The target is a glutamine amidotransferase domain-containing protein from Pseudomonadota.

Target sequence: MGICLGAQLIATTLGGEVYQGHVKEIGWSRLTITSQGLASPLKHLEHVHVLHWHGDTFDLPESSKRLAGSIYYPNQAFAVGLNILALQFHVEVDPKSLERWLIGHATELNQAKIDILKLRQENVLYGQALLDKAKLLLRDWLNQLIPV
Starting binder sequence: MSEKRSLSDFLNGPPLLVDVGGERIFIEMNPDSEEARRDAEELERKLREAIKKNKDKRKAQAEVIRLIKETFLKYLDADQ

The two are predicted to dock like this:
Amino acid sequence: MGICLGAQLIATTLGGEVYQGHVKEIGWSRLTITSQGLASPLKHLEHVHVLHWHGDTFDLPESSKRLAGSIYYPNQAFAVGLNILALQFHVEVDPKSLERWLIGHATELNQAKIDILKLRQENVLYGQALLDKAKLLLRDWLNQLIPV
Amino acid sequence: MSEKRSLSDFLNGPPLLVDVGGERIFIEMNPDSEEARRDAEELERKLREAIKKNKDKRKAQAEVIRLIKETFLKYLDADQ
């Protein structure tokens, strides 16, 4: 499983391209989950907001299944078989990790005209539900791992 | 209590790439606490040993999967 930069590394390693997207996607929103995504551990994310924080996007590797997109980017999640899952968005967010990211990236956020107070407020609204669903997602993914 | 083993303390960074009998397994580990760092180092050591010891590709993959599940369950169950 790879998250954010981890998903991009998986895509590159498997022959996909990573490239700069047309907009920086930073903020809380819901995914557009595909039918294959609903048949996967990603089904747990159907009704929650996830945290986006990326400027790059990727092409899908060959033989991958597209599981989700966003308003800005069709390729937000993919799987290869049962053992590889890649998520461009964050599901691992809690209050202390978000606060570190806000502090460490304040200049980037200001240059991108991101409302930092809104990000913090939306983490209060959406963060716990995301974390709860992320645990279900990860448990299902771990339980589907098989020798090949 | 649950903050000792938060999921975000373990999953936040580039994955570890592990080659098991020609199959690539990707494991996200970016520990953000002393306990998570120890768990990640121990898991990495155990994975490398399992791959060395098991010449059978299927047995090596099964052991790798078992080790991954054991470590991750510590973080999934810590919030009970």

Nobody measured binding here; the structures and the effects described alike are the output of a structure prediction model.

The first mutant carried a single swap, P to V at position 15, in the binder's first strand. With it applied, binding to the target was presumably enhanced, by a clear margin, and V15 entered the working design. P15 had rested against the target's G6 and L9, and V15 did the same. Elsewhere the binder lost E28's backbone pairing with the target's M1 and Q61's packing on V148, so the contacts do not explain the gain. One possible reason is that V, also nonpolar, is more at home in a strand than P.

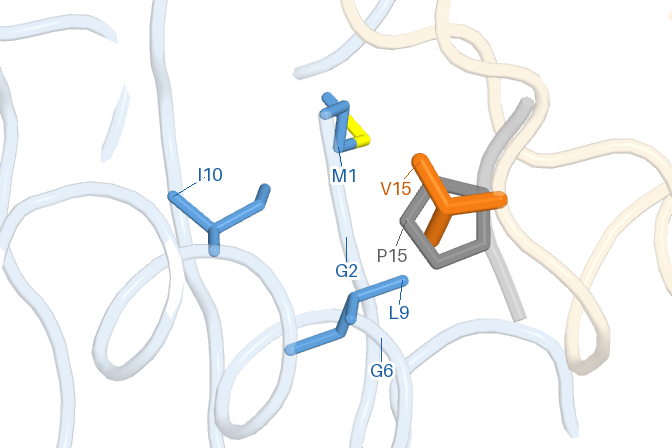
P to V at position 15, with the old side chain in gray, the new one in orange and the target's M1, G2, G6, L9 and I10 in blue. The close-ups each come from a single predicted structure, whose polar contacts are dashed; the text counts only contacts that most of the models share.

The second mutant combined V to P at position 15, L to F at position 17 and F to P at position 26. The binding call, a prediction, was strongly weakened relative to the working design, which was kept. Before the swaps, V15 packed on the target's G6 and L9, L17 had no steady contact, and F26 packed on I10, T13 and I84 while its backbone paired with M1. Afterwards the model could not place the binder with confidence, so no new contacts can be read. Exchanging a large aromatic side chain for the smaller P at 26 may have cost packing, but the three swaps cannot be separated.

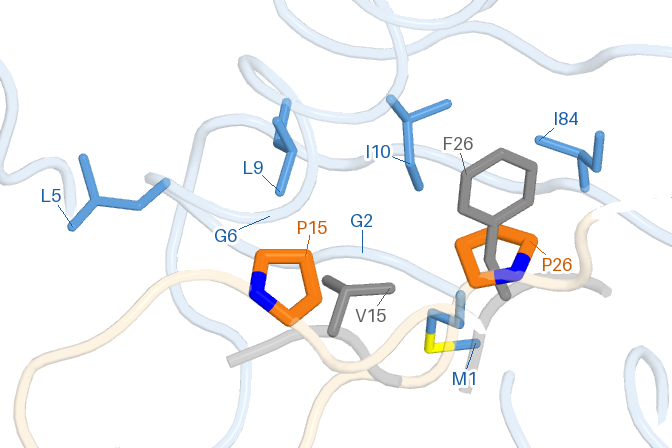
F to P at position 26 and V to P at position 15, with the target's M1, G2, L5, G6, L9, I10 and I84.

What was modelled next was L to Y at position 11, K to E at position 69 and F to D at position 72, and together they appeared to impair binding severely. The working design did not change. In it, L11, in a loop, touched the target's I3, while K69 and F72, on the binder's second helix, lay against L142, with F72 also covering L138. The mutant gave no dependable placement. A likely contributor is D72, which would put a negative charge where an aromatic ring had met two leucines, though the other swaps may share the blame.

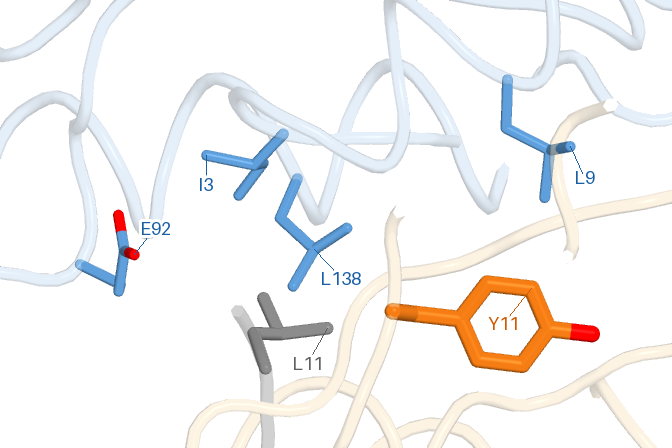
L to Y at position 11, the variant laid onto the earlier design's pose, with the target's I3, L9, E92 and L138.

The next mutant brought P to L at position 14, L to F at position 17 and E to M at position 23. These swaps were predicted to render the binder much stickier toward the target, and all three joined V15 in the working design. Positions 14 and 17 had no steady target contact before or after. E23, in the second strand, had packed on the target's V148; M23 lightly brushed N83, I146, P147 and V148. L11 also gained M1, and I25 gained N83 and W141, while R24 let go of T13. An uncharged M probably suits the largely nonpolar surroundings better than E, but no mutant isolated its share.

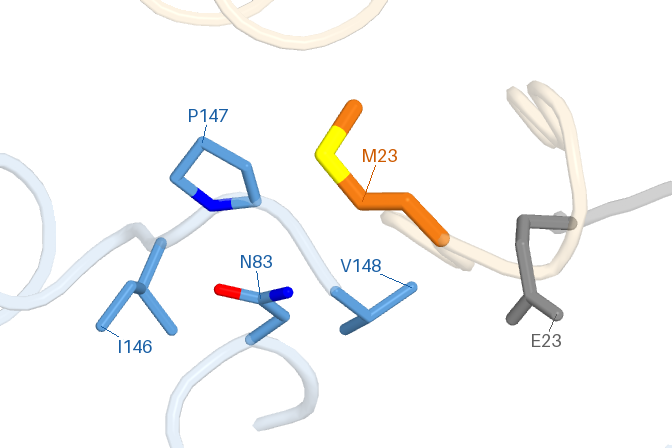
E to M at position 23, the old binder laid onto the new pose, with the target's N83, I146, P147 and V148.

S to A at position 8, F to L at position 72 and D to M at position 77 came next: probably a much worse binder, and the swaps were dropped. S8, in a loop, had packed on the target's E92 and hydrogen-bonded to D94; A8 still touched both residues but without the hydrogen bond. L72 kept L142 and lost L138. M77 had no steady contact, where D77 had formed a salt bridge with R139. N12 also lost its contacts with E92, and E28 its packing on G2. The losses of polarity and charge plausibly mattered, in proportions that remain unknown.

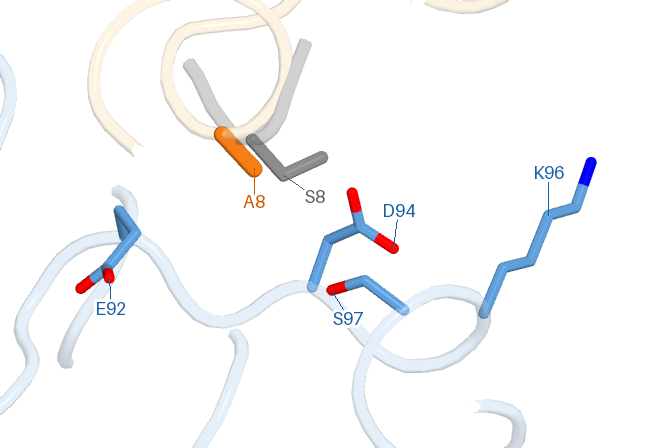
S to A at position 8, with the target's E92, D94, K96 and S97.

With L to E at position 76 applied on its own, binding to the target was presumably much reduced, so L76 stayed. On the binder's second helix, L76 had packed on the target's K135, L138 and R139. E76 held only R139, and the neighboring D77 lost its salt bridge with that same residue. L11 and N12 each gave up a contact with E92, although E28's backbone regained its pairing with M1. A charged side chain is probably a poor partner for nonpolar L138, and whatever attraction E had for R139 did not make up for it.

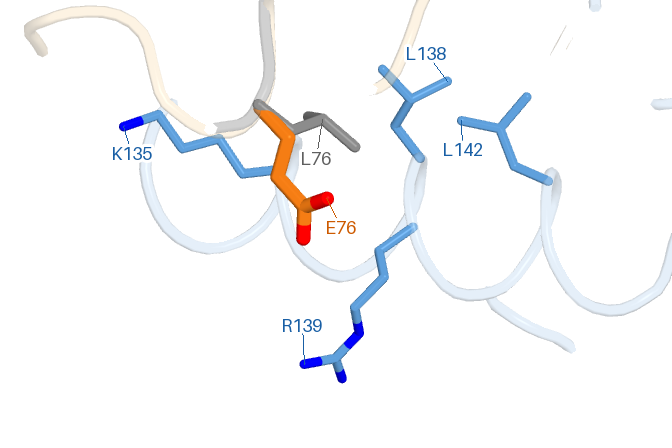
L to E at position 76, with the target's K135, L138, R139 and L142.

The following mutant held L to I at position 7, R to P at position 24 and A to S at position 78. Its predicted binding was weakened relative to the working design, which carried on unaltered. L7, in a loop, had packed on the target's E92, L131, A134 and K135; I7 kept only L131 and A134. R24 had grazed L14, V80, N83 and I84, whereas P24 settled on I84 alone. Position 78 touched nothing in either form. New contacts from V15 to G6 and F26 to L14 came with the loss of N12's hydrogen bond to E92 and of I25's packing on N83 and W141. Disruption at I25, beside the new P, may be part of the cause.

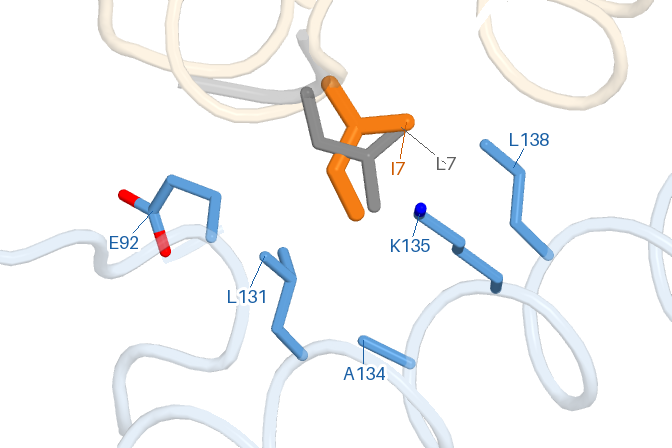
L to I at position 7, with the target's E92, L131, A134, K135 and L138.

Next modelled were L to Q at position 7, L to Y at position 11 and R to Q at position 24, and they appeared to impair binding. None was retained. The whole binder shifted on the target. Q7 lost all the steady contacts of L7, perhaps because a polar side chain suits nonpolar L131 and A134 less well. Y11 left M1, I3 and E92 for L5 and a hydrogen bond to the backbone of G6. Q24 still grazed L14, N83 and I84. F10 gained W101, F26 gained L14 and E28's backbone paired with M1, but S8 lost its hydrogen bond to D94 and N12 its hold on E92.

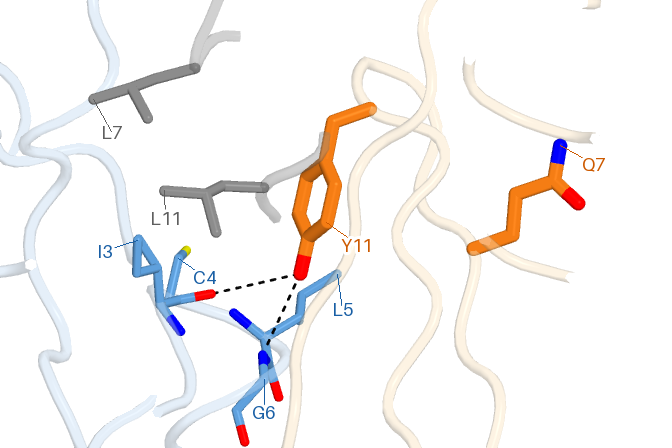
L to Y at position 11 and L to Q at position 7, the old binder laid onto the new pose, with the target's I3, C4, L5 and G6.

N to S at position 12, V to P at position 15 and F to Y at position 72 were predicted to render the binder less sticky toward the target, and the working design stood. P15 still packed on the target's L9, and Y72 still covered L138 and L142. The visible change was at position 12, in a loop: N12 had packed on I3 and E92 and hydrogen-bonded to E92, while S12 made no steady contact. S is shorter than N, which may explain the lost reach, though the other two swaps could also have contributed to the outcome.

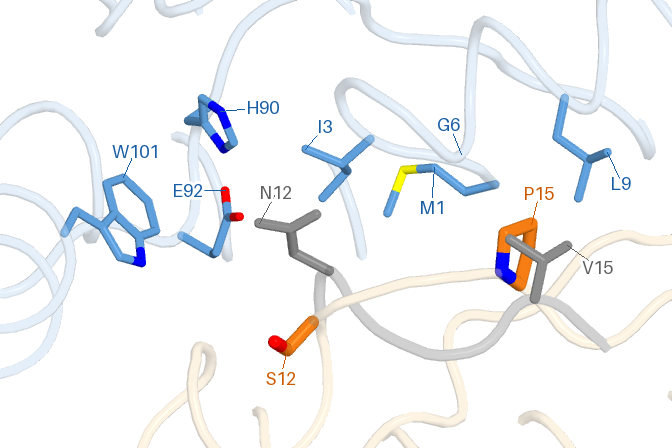
N to S at position 12 and V to P at position 15, with the target's M1, I3, G6, L9, H90, E92 and W101.

Then came N to S at position 12 again, now with R to E at position 24 and D to E at position 32: probably a worse binder, and not adopted. S12 once more lost the target's I3 and E92. E24 grazed L14, N83 and I84, but not V80. E32, in a loop, gained a salt bridge with R100, where D32 had made no steady contact. V15 also gained G6, and L76's backbone a hydrogen bond to R139, while L11 lost M1 and E28 lost G2. Opposite charges favor the new pairing at 32, but it evidently did not offset the rest.

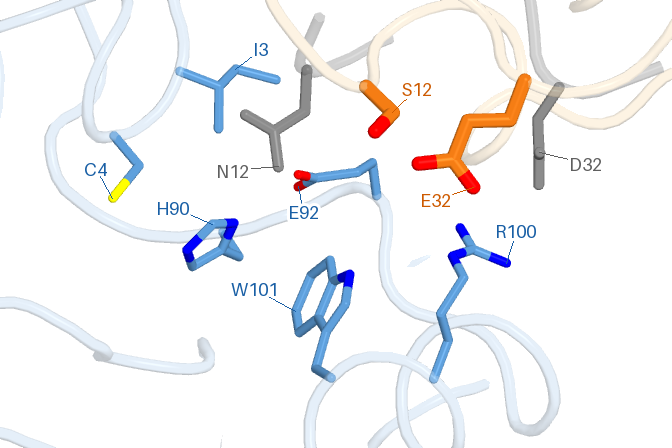
N to S at position 12 and D to E at position 32, with the target's I3, C4, H90, E92, R100 and W101.

With N to L at position 12, R to I at position 24 and I to V at position 25 applied, binding to the target was presumably much reduced, and the swaps were set aside. L12 exchanged the target's I3 and E92 for W101; its nonpolar side chain cannot replace N12's hydrogen bond. I24 packed on I84. V25, in the second strand, made no steady contact, where I25 had met N83, W141 and L145. L7 gained L138, F17 gained T13 and Q61 gained V148, against losses of M1 by L11, I84 by F26 and G2 by E28. The separate effects cannot be told apart.

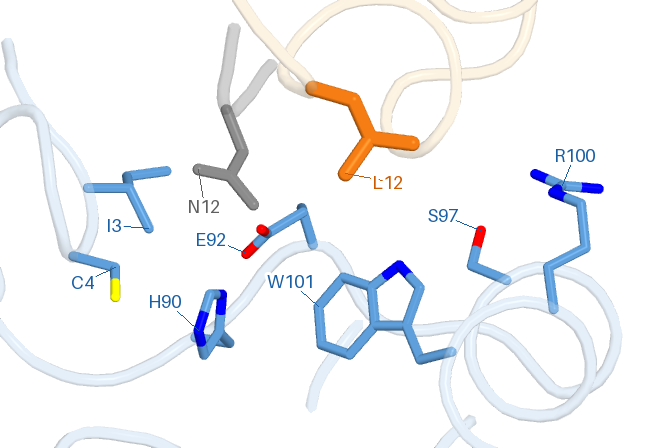
N to L at position 12, with the target's I3, C4, H90, E92, S97, R100 and W101.

A lone swap followed, G to Q at position 22, in a loop. Predicted binding was weakened relative to the working design, which therefore kept G22. Both residues only grazed the target's V148, so the local contacts do not account for the result. Further off, L11 lost M1, N12 lost its hydrogen bond to E92 and I25 lost L145, while V15 gained G6 and E28's backbone paired with M1. The larger, polar Q may simply be less welcome beside nonpolar V148.

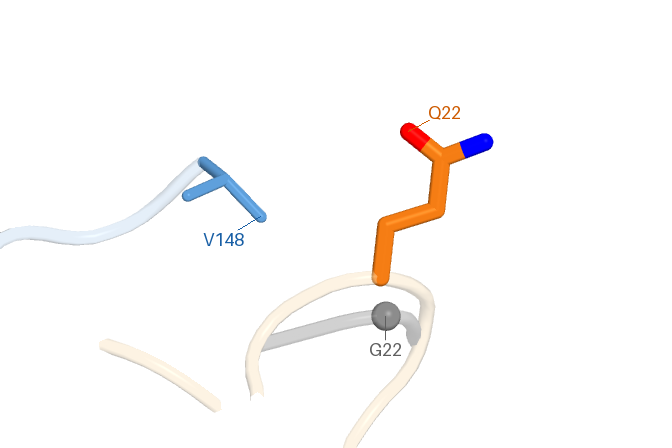
G to Q at position 22, with the target's V148.

What was modelled now was I to L at position 25, E to I at position 28 and L to A at position 76, and the trio appeared to impair binding severely. The working design was retained. L25 kept only the target's N83. E28, in the second strand, had hydrogen-bonded to the backbones of I3 and G6; I28, unable to do so through its side chain, packed on M1 and G2. A76 reached only L138. S8 traded its hydrogen bond to D94 for one to S97, and L11 lost M1 and E92, despite gains by V15 on G6 and L73 on L142. No single swap can be held responsible.

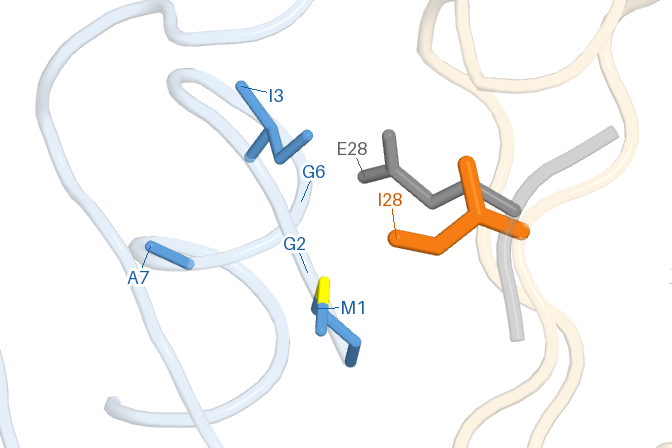
E to I at position 28, with the target's M1, G2, I3, G6 and A7.

L to K at position 7, Q to Y at position 61 and L to E at position 76 were predicted to render the binder far less sticky toward the target, and none was carried forward. The model found no trustworthy placement. Before, L7 had packed on the target's E92, L131, A134 and K135, Q61 had packed on P147 and hydrogen-bonded to the backbone of V148, and L76 had covered K135, L138 and R139. E76 had already brought a large predicted loss by itself. K7 would add a positive charge near K135, a plausible further strain.

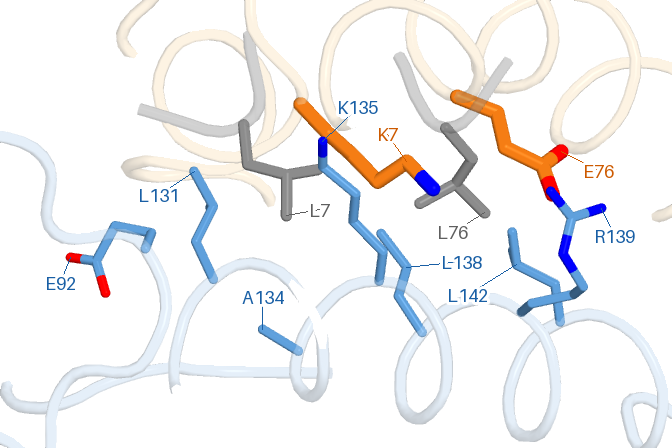
L to K at position 7 and L to E at position 76, the variant laid onto the earlier design's pose, with the target's E92, L131, A134, K135, L138, R139 and L142.

S to T at position 8, G to V at position 22 and L to W at position 76 made up the next mutant: probably a much worse binder, which left the working design in place. T8 still touched the target's E92 but lost the hydrogen bond to D94. V22 packed on V148 more firmly than G22 had. W76 met the same K135, L138 and R139 as L76. L11 gained L138 but gave up M1 and I3, and L7 gave up L131. The bulk of W may have disturbed these neighboring contacts, though the combination leaves that unsettled.

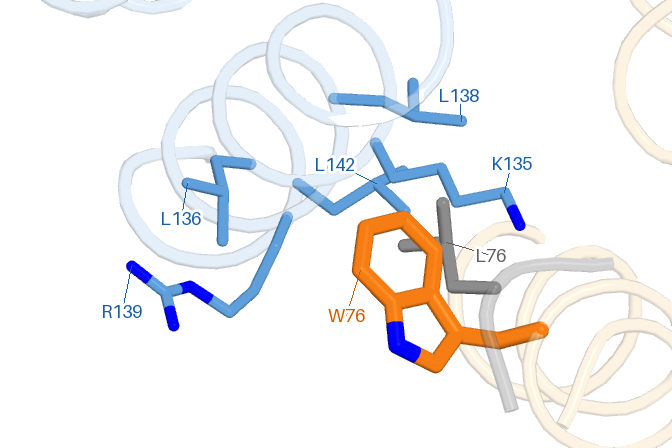
L to W at position 76, with the target's K135, L136, L138, R139 and L142.

With I to V at position 65 applied alone, binding to the target was presumably much reduced, and I65 was kept. On the second helix, I65 had packed on the target's L145, I146 and P147; V65 held only L145. V is nonpolar too, but smaller, so it probably fills this site less completely. F26 gained L14 and E28's backbone paired with M1, while L7 lost L131 and L11 lost M1 and E92.

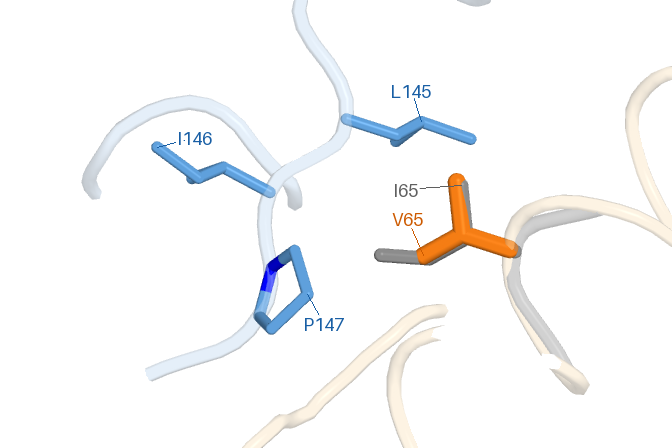
I to V at position 65, with the target's L145, I146 and P147.

The next mutant tested E to L at position 28 without companions. Its predicted binding was weakened relative to the working design, and E28 remained. L28 still packed on the target's I3 but lost G2 and the hydrogen bonds to the backbones of I3 and G6. A nonpolar side chain cannot make those bonds, which is the likeliest reason for the decline. S6 gained a hydrogen bond to D94 and V15 gained G6, but L11 lost M1 and N12 lost E92.

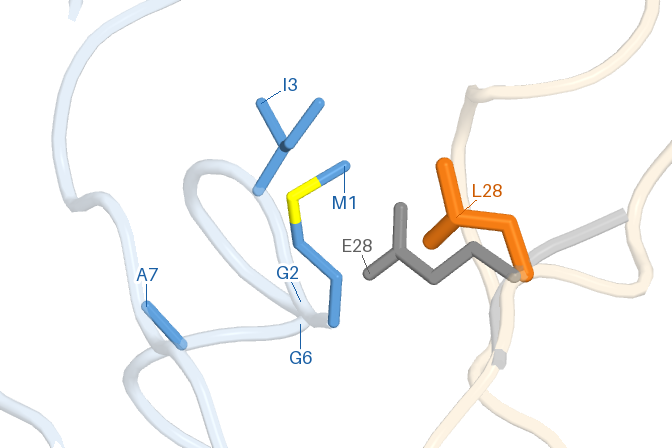
E to L at position 28, with the target's M1, G2, I3, G6 and A7.

Modelled next was L to S at position 76, alone, and it appeared to impair binding, so L76 was kept. S76 still touched the target's L138 and R139 but no longer K135. S is both smaller and more polar than L, and so probably covers this patch less well. E28's backbone paired with M1, K69 gained N143 and L73 gained L142; against that, L7 lost L131, S8 its hydrogen bond to D94 and L11 its contact with M1.

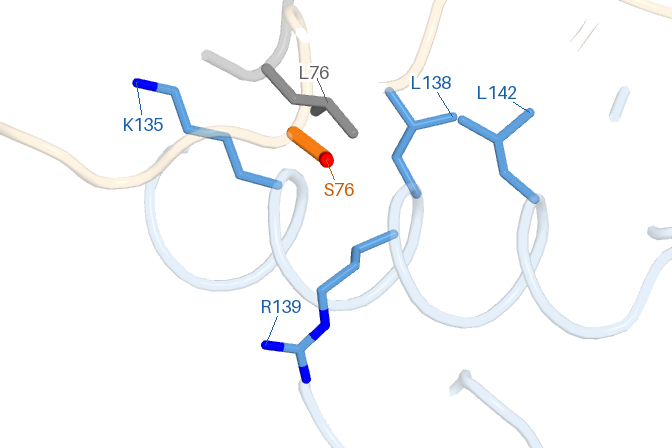
L to S at position 76, with the target's K135, L138, R139 and L142.

With every mutant now told, the best design overall is the one from the fourth, which carries L14, V15, F17 and M23. It is predicted to bind far better than the starting design.

Final binder sequence: MSEKRSLSDFLNGLVLFVDVGGMRIFIEMNPDSEEARRDAEELERKLREAIKKNKDKRKAQAEVIRLIKETFLKYLDADQ

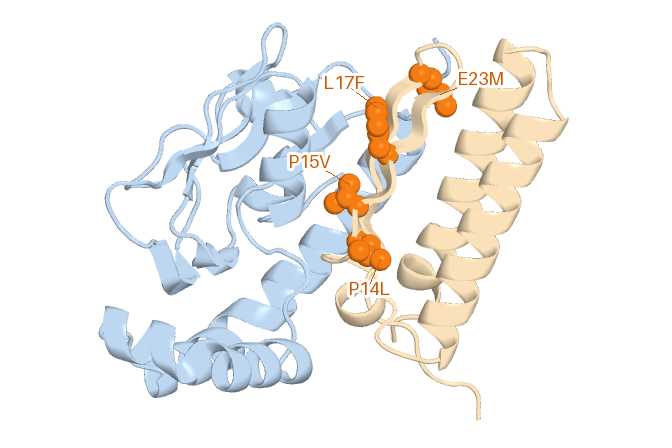
The whole final complex, with the target in pale blue, the binder in pale orange and the side chains that differ from the start as orange spheres.

What this target wants, so far as the predictions show, is a nonpolar helix face framed by well-placed polar groups. The firmest evidence comes from swaps made alone. Position 76 favors L against the target's K135, L138 and R139: E and S were both predicted to be worse, and A and W fared badly in company. Position 65 favors I, large enough to cover L145, I146 and P147. Position 28 favors E, whose side chain hydrogen-bonds to the backbones of I3 and G6. Position 22 favors a small G over Q, for reasons the contacts leave open. In the starting design, V was favored over P at position 15.

Other lessons are more tentative, because the swaps came in groups. A nonpolar L at 7 and I at 25 kept the fullest packing, and an aromatic residue at 72 covered both L138 and L142. S8 and N12 supplied hydrogen bonds to D94 and E92, which every replacement tried there lost. D77 offered a salt bridge to R139. M at 23 arrived with the large predicted gain, but its own share is unknown.

The predictions therefore favor avoiding charge or lost bulk at 76, trimming at 65 and nonpolar replacements at 28. They also caution against trusting one new contact: the added salt bridge from E32 to R100 came in a mutant that was still predicted to be worse overall.